# A nanobody against a Paramecium SCP2 domain-containing protein

We started with a nanobody of 114 residues, modelled against an SCP2 domain-containing protein from Paramecium, possibly just one domain of it. Every structure and binding outcome here came from computation, and none was measured.

The target: MHSDPIFVFMASKGLSDKLRKKVKGKICFKVIRGSEHKLWLIDIDSKKVIPDTSKDADTIFNIQDDDMVCFSKGQTNLRTLFMRKKLVIEGDFANAIRFTSDLLPKMPLL

The starting nanobody, numbered sequentially along its chain: QVQLVETGGGLVQPGGSLRLSCTASGFPFSRNLMTWYRQAPGKQRELVAVIFTGDGITNYTDSVRGRFTISRDNTKNMVYLQMNSLKPEDTAVYYCNVHGSDSWGQGTQVTVSS

Co-folded model of the target and the binder:
Amino acid sequence: MHSDPIFVFMASKGLSDKLRKKVKGKICFKVIRGSEHKLWLIDIDSKKVIPDTSKDADTIFNIQDDDMVCFSKGQTNLRTLFMRKKLVIEGDFANAIRFTSDLLPKMPLL
Amino acid sequence: QVQLVETGGGLVQPGGSLRLSCTASGFPFSRNLMTWYRQAPGKQRELVAVIFTGDGITNYTDSVRGRFTISRDNTKNMVYLQMNSLKPEDTAVYYCNVHGSDSWGQGTQVTVSS
């Protein structure tokens, strides 16, 4: 997935203080590209990013790979994606408001 | 415009080693998330490794962890991939990129075959 670098980097870098303060529980991103998907579980309590599981997720965000990349760049947000029917949410919907793009690692503009 | 040039691919026997190089230009190299991807015939491009050029933090997909090492040289705007203990399943075209870019180089072919 083209969005994989963000999750793989977070797993090594660690969760930001801002993310840990604003989001609680377990957030799963189910990233979809064509007929394939990749699961990324962000476990705030254990401070880990775990691939290939949605175990005990409070929220699962079903998101296209390209939209996940745009979200990671601050070009969209999860609420906008949901309102445009490009994001399907399982579980706690409030996490779409709490999980803003600035909680992901910041990269310089290209 | 983002430009990326991959070199260092070749034919190698299983258990062998290769070192790939990536020359990057057209963007601020420091403080960016640089990546190696690979694409086998008939498959989607998959992530192999990442490095943040700012602090040098790295990570790998499970299939290459312990065998591949990503590194950077901020003075030369280069990223490297040292590939050891190569297996036939590592056969692919290897691409470097910067996260968030839609610009791709031609890649470099790695073939692991006896």
């Amino acid at each position: 997935m083209h969005s994989d670098p963000i999750f793989v980097f977070m797993a090594s870098k660690g969760l930001s203080d801002k993310l840990r303060k604003k989001v609680k529980g377990k957030i799963c991103f189910k990233v979809i590209r064509g007929s394939e998907h990749k699961l990324w579980l962000i476990d705030i309590d254990s401070k880990k990013v775990i691939p290939d599981t949605s175990k005990d997720a409070d929220t699962i965000f079903n998101i296209q790979d390209d939209d996940m990349v745009c979200f990671s760049k601050g070009q969209t947000n999860l609420r906008t994606l949901f309102m445009r029917k490009k994001l399907v949410i399982e579980g706690d919907f409030a996490n779409a408001i709490r999980f803003t793009s600035d909680l992901l690692p910041k990269m310089p503009l290209l | 415009q983002v430009q990326l040039v991959e070199t260092g691919g070749g034919l190698v026997q299983p258990g062998g080693s290769l070192r790939l190089s990536c020359t990057a230009s057209g963007f601020p190299f420091s403080r960016n998330l640089m990546t190696w991807y690979r694409q086998a015939p008939g498959k989607q491009r998959e992530l192999v490794a990442v490095i943040f050029t700012g602090d040098g933090i790295t990570n790998y997909t499970d299939s290459v962890r312990g065998r591949f090492t990503i590194s950077r040289d901020n003075t030369k705007n280069m990223v490297y991939l040292q590939m050891n203990s190569l297996k036939p399943e590592d056969t692919a075209v290897y691409y470097c990129n910067v996260h968030g870019s839609d610009s791709w180089g031609q890649g470099t072919q790695v073939t692991v075959s006896s």

The nanobody lay against the target's N-terminal helix. Its L33, T35, Y37, L47, V50, F52 and H99 gathered around target P5, V8 and F9, while CDR2 ran on toward target S12 and K13. CDR1 and CDR3 also reached the target's C-terminal loop, at M107, P108 and L110.

Each mutant carried one replacement and was compared with the template, meaning the best design up to that point.

## N59I

N59I left the nanobody's predicted hold on the target far looser. In CDR2, N59 had rested against target V8 and S12 and hydrogen-bonded to the V8 backbone. Isoleucine's branched hydrocarbon side chain cannot make that bond and may have crowded the helix. The mutant found no reliable binding arrangement, and we set it aside.

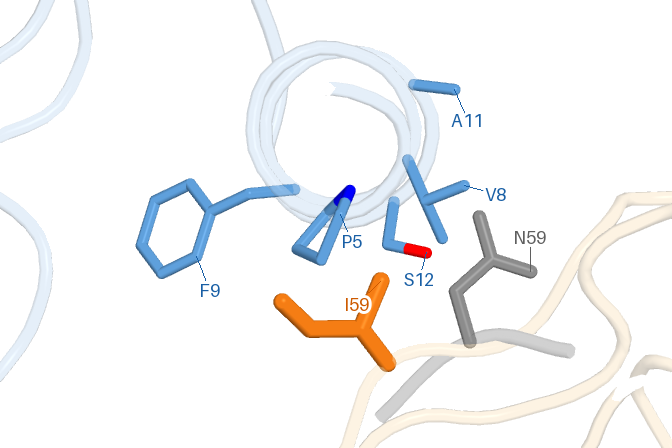
N59I near target V8 and S12, with the old side chain gray, the new one orange and target residues blue. Only one of the repeated predictions is pictured each time, with dashes for its possible hydrogen bonds; only those that persist from model to model count as bonds in the text.

## V50I

Taken alone, V50I was predicted to bind more tightly than the template. This CDR2 valine had touched target P5 and V8, and isoleucine, one carbon larger, reached F9 too. It probably filled spare room over that hydrophobic patch. Nanobody N59 also gained a hydrogen bond to target S12. This mutant became the template.

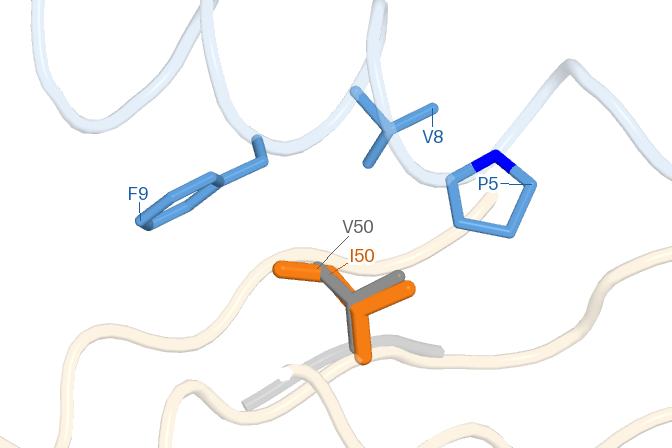
V50I beside target P5, V8 and F9.

## N59H

The N59H mutant was expected to lose a great deal of affinity. Asparagine now hydrogen-bonded to both the target's V8 backbone and S12, whereas histidine gave no trustworthy complex. Histidine can form hydrogen bonds too, so polarity alone seemed insufficient, perhaps because the ring needed more room. We kept N59.

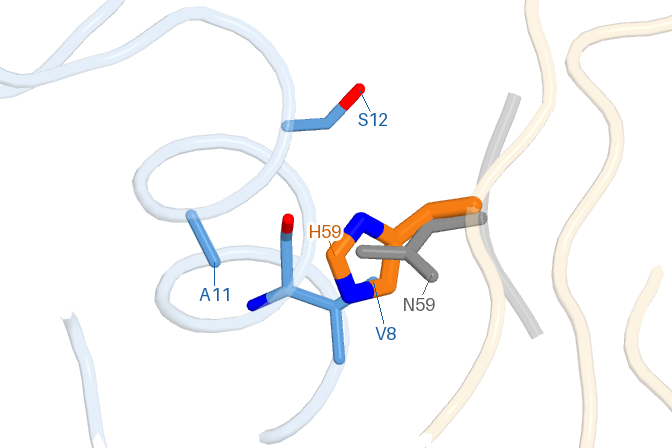
N59H with target V8, A11 and S12.

## N59L

With N59L, the modelled nanobody gripped the target far worse. Leucine resembles asparagine in outline, but it puts methyl groups where the amide had bonded to target V8 and S12. The mutant could not be placed with confidence, suggesting that a side chain here had to pay for its space with well-placed hydrogen bonds. The template stood.

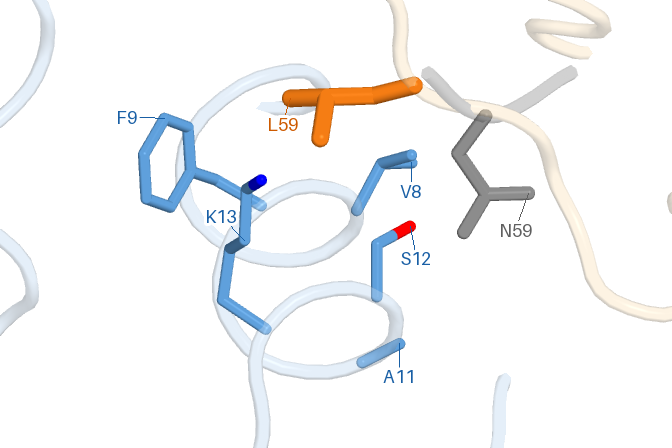
N59L alongside target V8, F9 and S12.

## G100N

So how did G100N compare with the template? Predicted binding was much weaker. CDR3 position 100 kept its backbone hydrogen bond to target K73, and the new side chain even leaned against that lysine. But nanobody H99 lost its hydrogen bond to target S72, T58 lost its bond to target S12, and N59 lost its packing there. Making room for asparagine may have unsettled the wider interface, so glycine stayed.

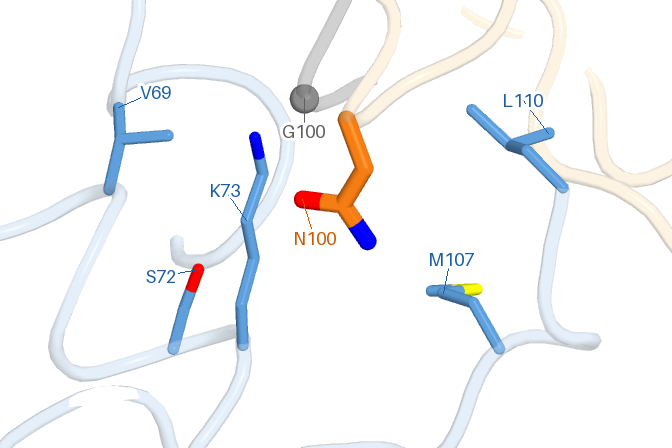
G100N near target S72 and K73.

## F52M

F52M loosened the computed hold greatly. The CDR2 phenylalanine had lain against target F9 and M107, bridging the helix and the C-terminal loop. With methionine, no dependable complex emerged. A flexible chain, although hydrophobic, was probably a poor substitute for a broad, flat ring, and we retained F52.

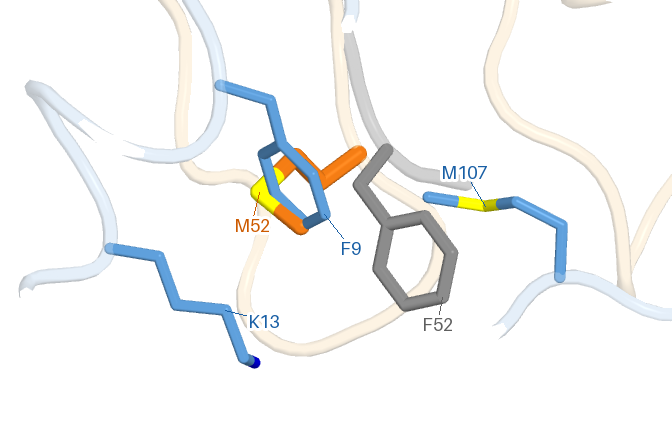
F52M laid onto the earlier design's pose, with target F9, K13 and M107.

## N59G

On its own, N59G was predicted to bind more tightly than the template. Glycine gave up asparagine's hydrogen bonds and only grazed target V8 and S12, and the nanobody shifted. Its L33 traded target F9 for L110, Y37 hydrogen-bonded to target D4, and Q44 bonded to the backbone of target H37. Meanwhile, nanobody F27 and N32 let go of target L110 and P108, respectively.

Removing the side chain may have relieved crowding, which would also fit the losses with isoleucine, histidine and leucine. We carried G59 forward with I50.

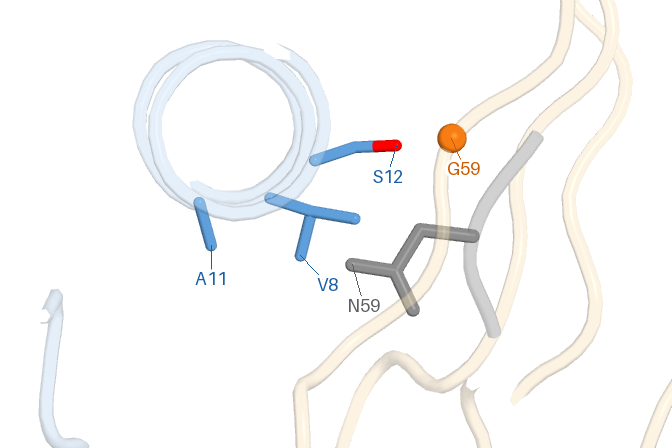
N59G next to target V8, A11 and S12.

## N32W

The N32W mutant lost much of its predicted affinity. In CDR1, asparagine had only brushed target L110, and the much larger tryptophan did no more. Nanobody F52 lost contact with target L110, while G100 gained a backbone hydrogen bond to target H2. These changes hardly explained so large a loss. We kept N32.

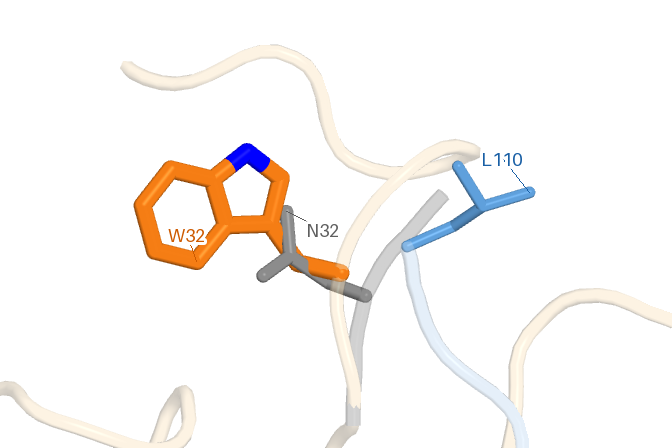
N32W and target L110.

## F52N

With F52N, the computed grip was far worse. In this template the ring touched target F9, M107, P108 and L110, all nonpolar. Small, polar asparagine offered that surface little, and the mutant had no convincing fit. Together with the methionine result, this suggested that the aromatic ring mattered, and it stayed.

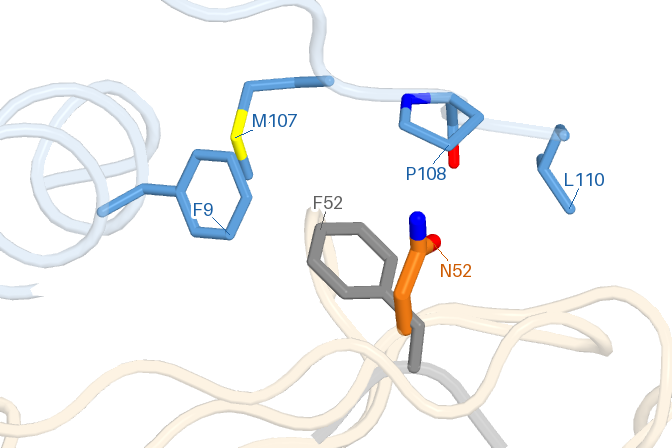
F52N among target F9, M107, P108 and L110.

## N32R

Set against the template, N32R was modelled to bind much more weakly. Arginine did not maintain even asparagine's faint contact with target L110, and nanobody L33 and F52 both came away from that leucine. As with tryptophan, a large side chain here may have disturbed its neighbours' packing. The template was unchanged.

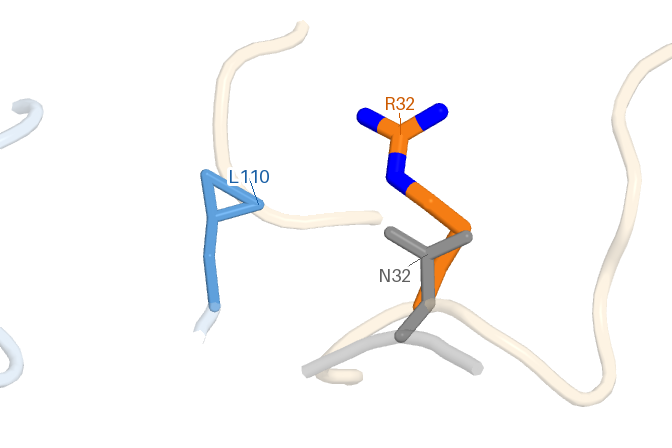
N32R shown with target L110.

## I50V

I50V, a return to valine, left the predicted hold far looser. Isoleucine had covered target P5, V8 and F9, but valine merely skimmed the first two. The extra carbon had now been favored with either asparagine or glycine at nanobody position 59, supporting the idea that it filled a gap. I50 remained.

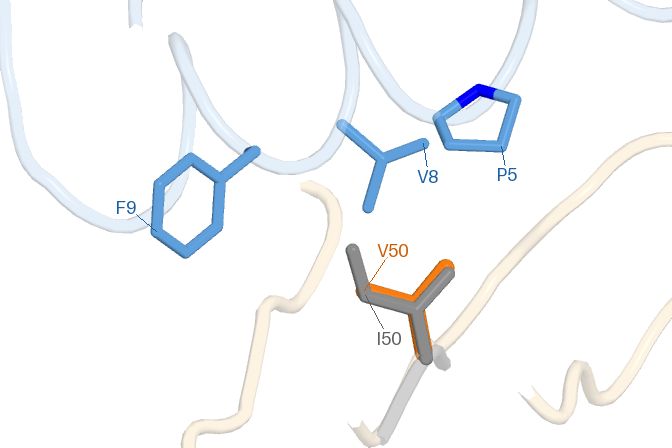
I50V facing target P5, V8 and F9.

## I57A

Taken alone, I57A was expected to bind far less tightly than the template. This CDR2 isoleucine had made only light contact with target F9, K13 and P108, and alanine made none that lasted. Nanobody L33 also lost target P5 and L110, and F52 lost L110. The isoleucine may have been bracing the hydrophobic cluster, and we kept it.

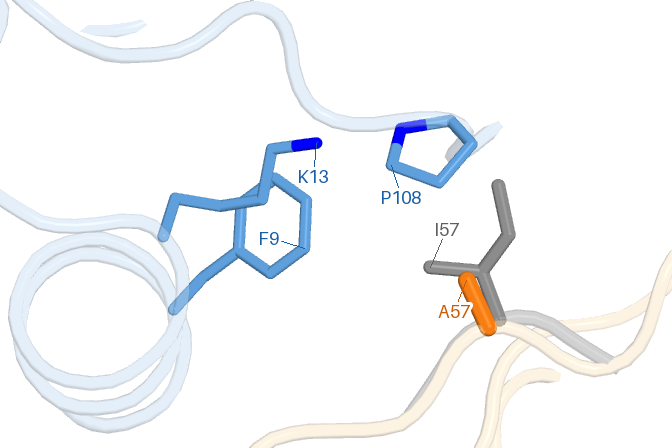
I57A near target F9, K13 and P108.

## H99F

The H99F mutant gained predicted affinity. In CDR3, histidine had touched target P5 and hydrogen-bonded to the backbone of target H2. Phenylalanine gave up that bond and nestled among target P5, I6, V69 and M107, a hydrophobic group that probably suited a nonpolar ring better.

The nanobody shifted again, largely undoing the contact changes seen with N59G. Its F27, N32 and L33 regained target L110, P108 and F9, respectively. L33 left target L110, and the bonds from Y37 to target D4 and Q44 to target H37 disappeared. F99 joined I50 and G59 in the template.

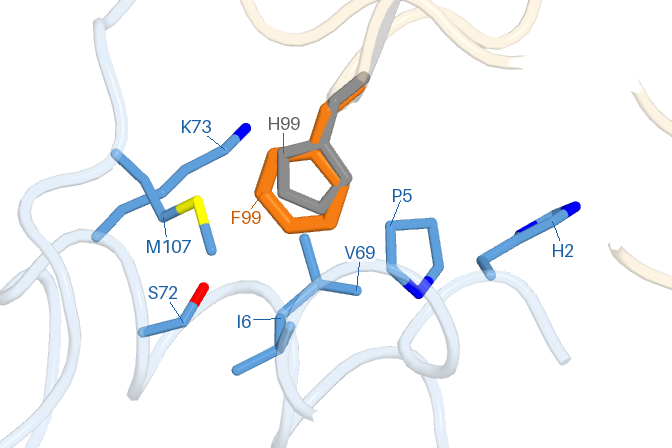
H99F with the old binder laid onto the new pose, showing target P5, I6, V69 and M107.

## G54R

With G54R, the modelled nanobody gripped about the same. Neither residue at this CDR2 position made lasting contact with the target, so arginine probably pointed into solvent. Nanobody L33 traded target P5 for P108, N32 lost target P108, and I57 lost target S12, with little net effect. We stayed with glycine.

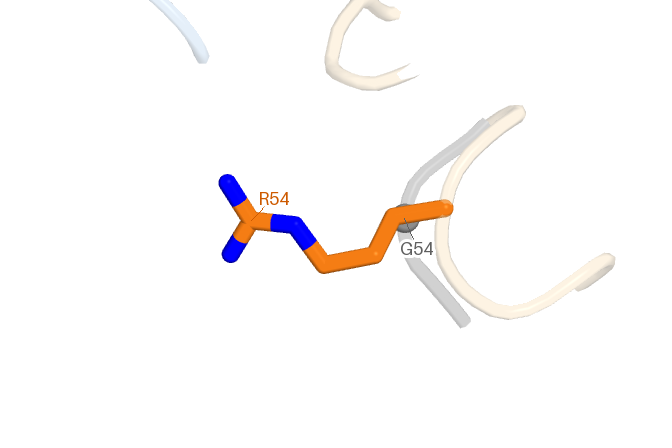
G54R, with no target residue close enough to be drawn.

## L33F

Compared with the template, L33F was predicted to bind much more weakly. The CDR1 leucine had fitted between target P5, F9 and M107, and the mutant yielded no credible complex. Phenylalanine is also hydrophobic, so its larger, rigid shape was the likely difficulty in this already occupied space. Leucine stayed.

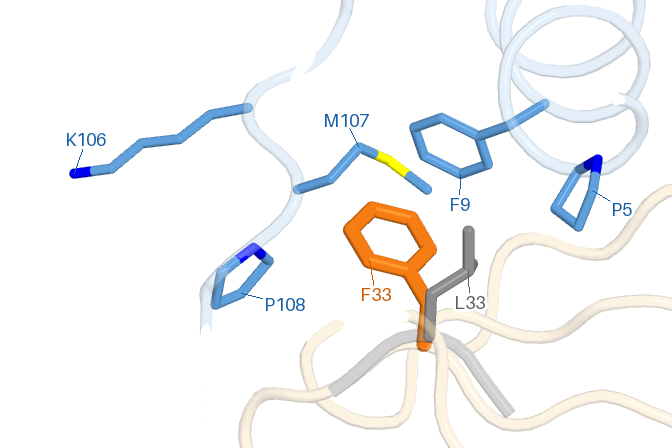
L33F amid target P5, F9 and M107.

## F27M

F27M left the computed hold looser. The CDR1 phenylalanine had rested on target L110, and methionine kept no consistent contact. The ring probably offered a firmer surface for that leucine at the edge of the interface. We retained F27.

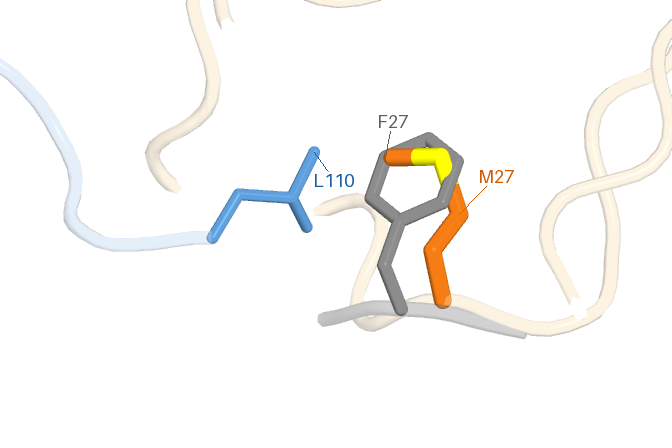
F27M and target L110.

## G59M

By itself, G59M was expected to bind far less tightly than the template. Glycine had just skirted target V8 and S12, and with methionine the nanobody could not be reliably positioned. Even a flexible side chain seemed too much for this narrow space, so G59 remained.

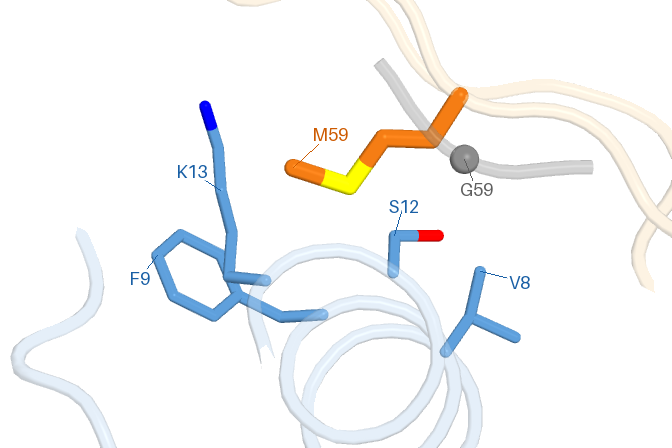
G59M beside target V8, F9, S12 and K13.

## T58N

The T58N mutant suffered a large loss of predicted affinity, and no well-defined complex formed. T58 had hydrogen-bonded to target S12 through its own backbone, which asparagine could also do, so the contacts did not explain the result. Threonine's branched side chain may have helped keep this stretch of CDR2 in shape, and we kept it.

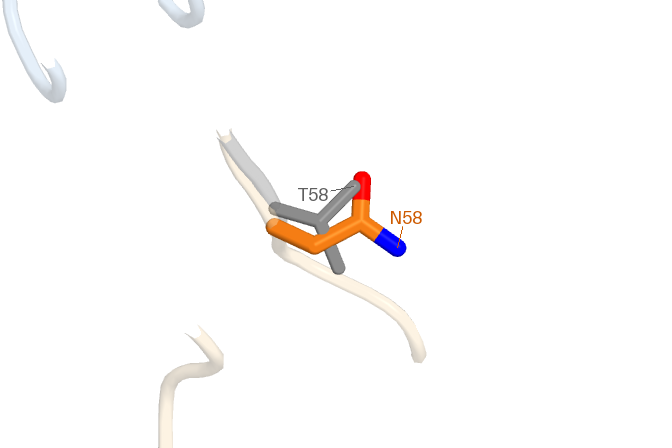
T58N, with no target residue near enough to appear.

## What this target wants from a binder

The best design overall combined V50I, N59G and H99F. It was predicted to bind far better than the starting nanobody, with a confidently modelled interface.

Its sequence: QVQLVETGGGLVQPGGSLRLSCTASGFPFSRNLMTWYRQAPGKQRELVAIIFTGDGITGYTDSVRGRFTISRDNTKNMVYLQMNSLKPEDTAVYYCNVFGSDSWGQGTQVTVSS

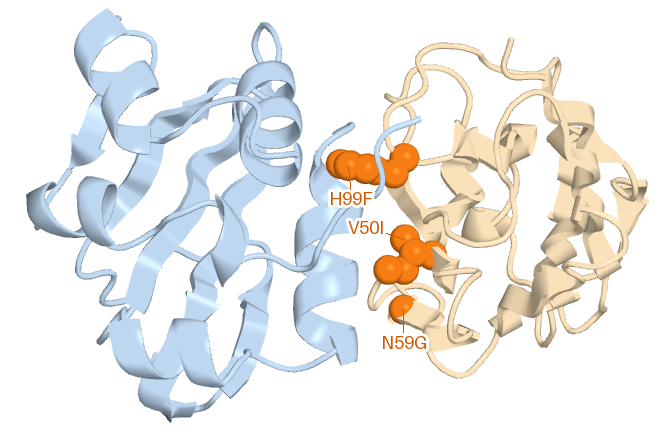
The whole final complex, with the target pale blue, the binder pale orange and the side chains that differ from the start as orange spheres.

The predictions favored closely fitted hydrophobic side chains around target P5, I6, V8, F9, V69 and M107. On the nanobody, that meant isoleucine at 50, phenylalanine at 52 and 99, and leucine at 33. I57 against target F9 and S12, and F27 against target L110, also appeared to contribute. Nanobody T35, Y37, Q44, L47 and V98 touched the target too, but were never varied.

Where the chains ran close, the predictions favored leaving room: glycine at nanobody 59 beside target V8 and S12, and glycine over asparagine at 100 beside target K73. They also favored keeping T58, whose backbone bonded to target S12.

They argued against bulky side chains at nanobody 32 and 59, a ring at 33, trimming 50 or 57, and giving up the rings at 27 and 52. Arginine at 54 made little difference. Side-chain hydrogen bonds at 59 and 99 proved expendable in these models when the replacement appeared to fit the target's surface better.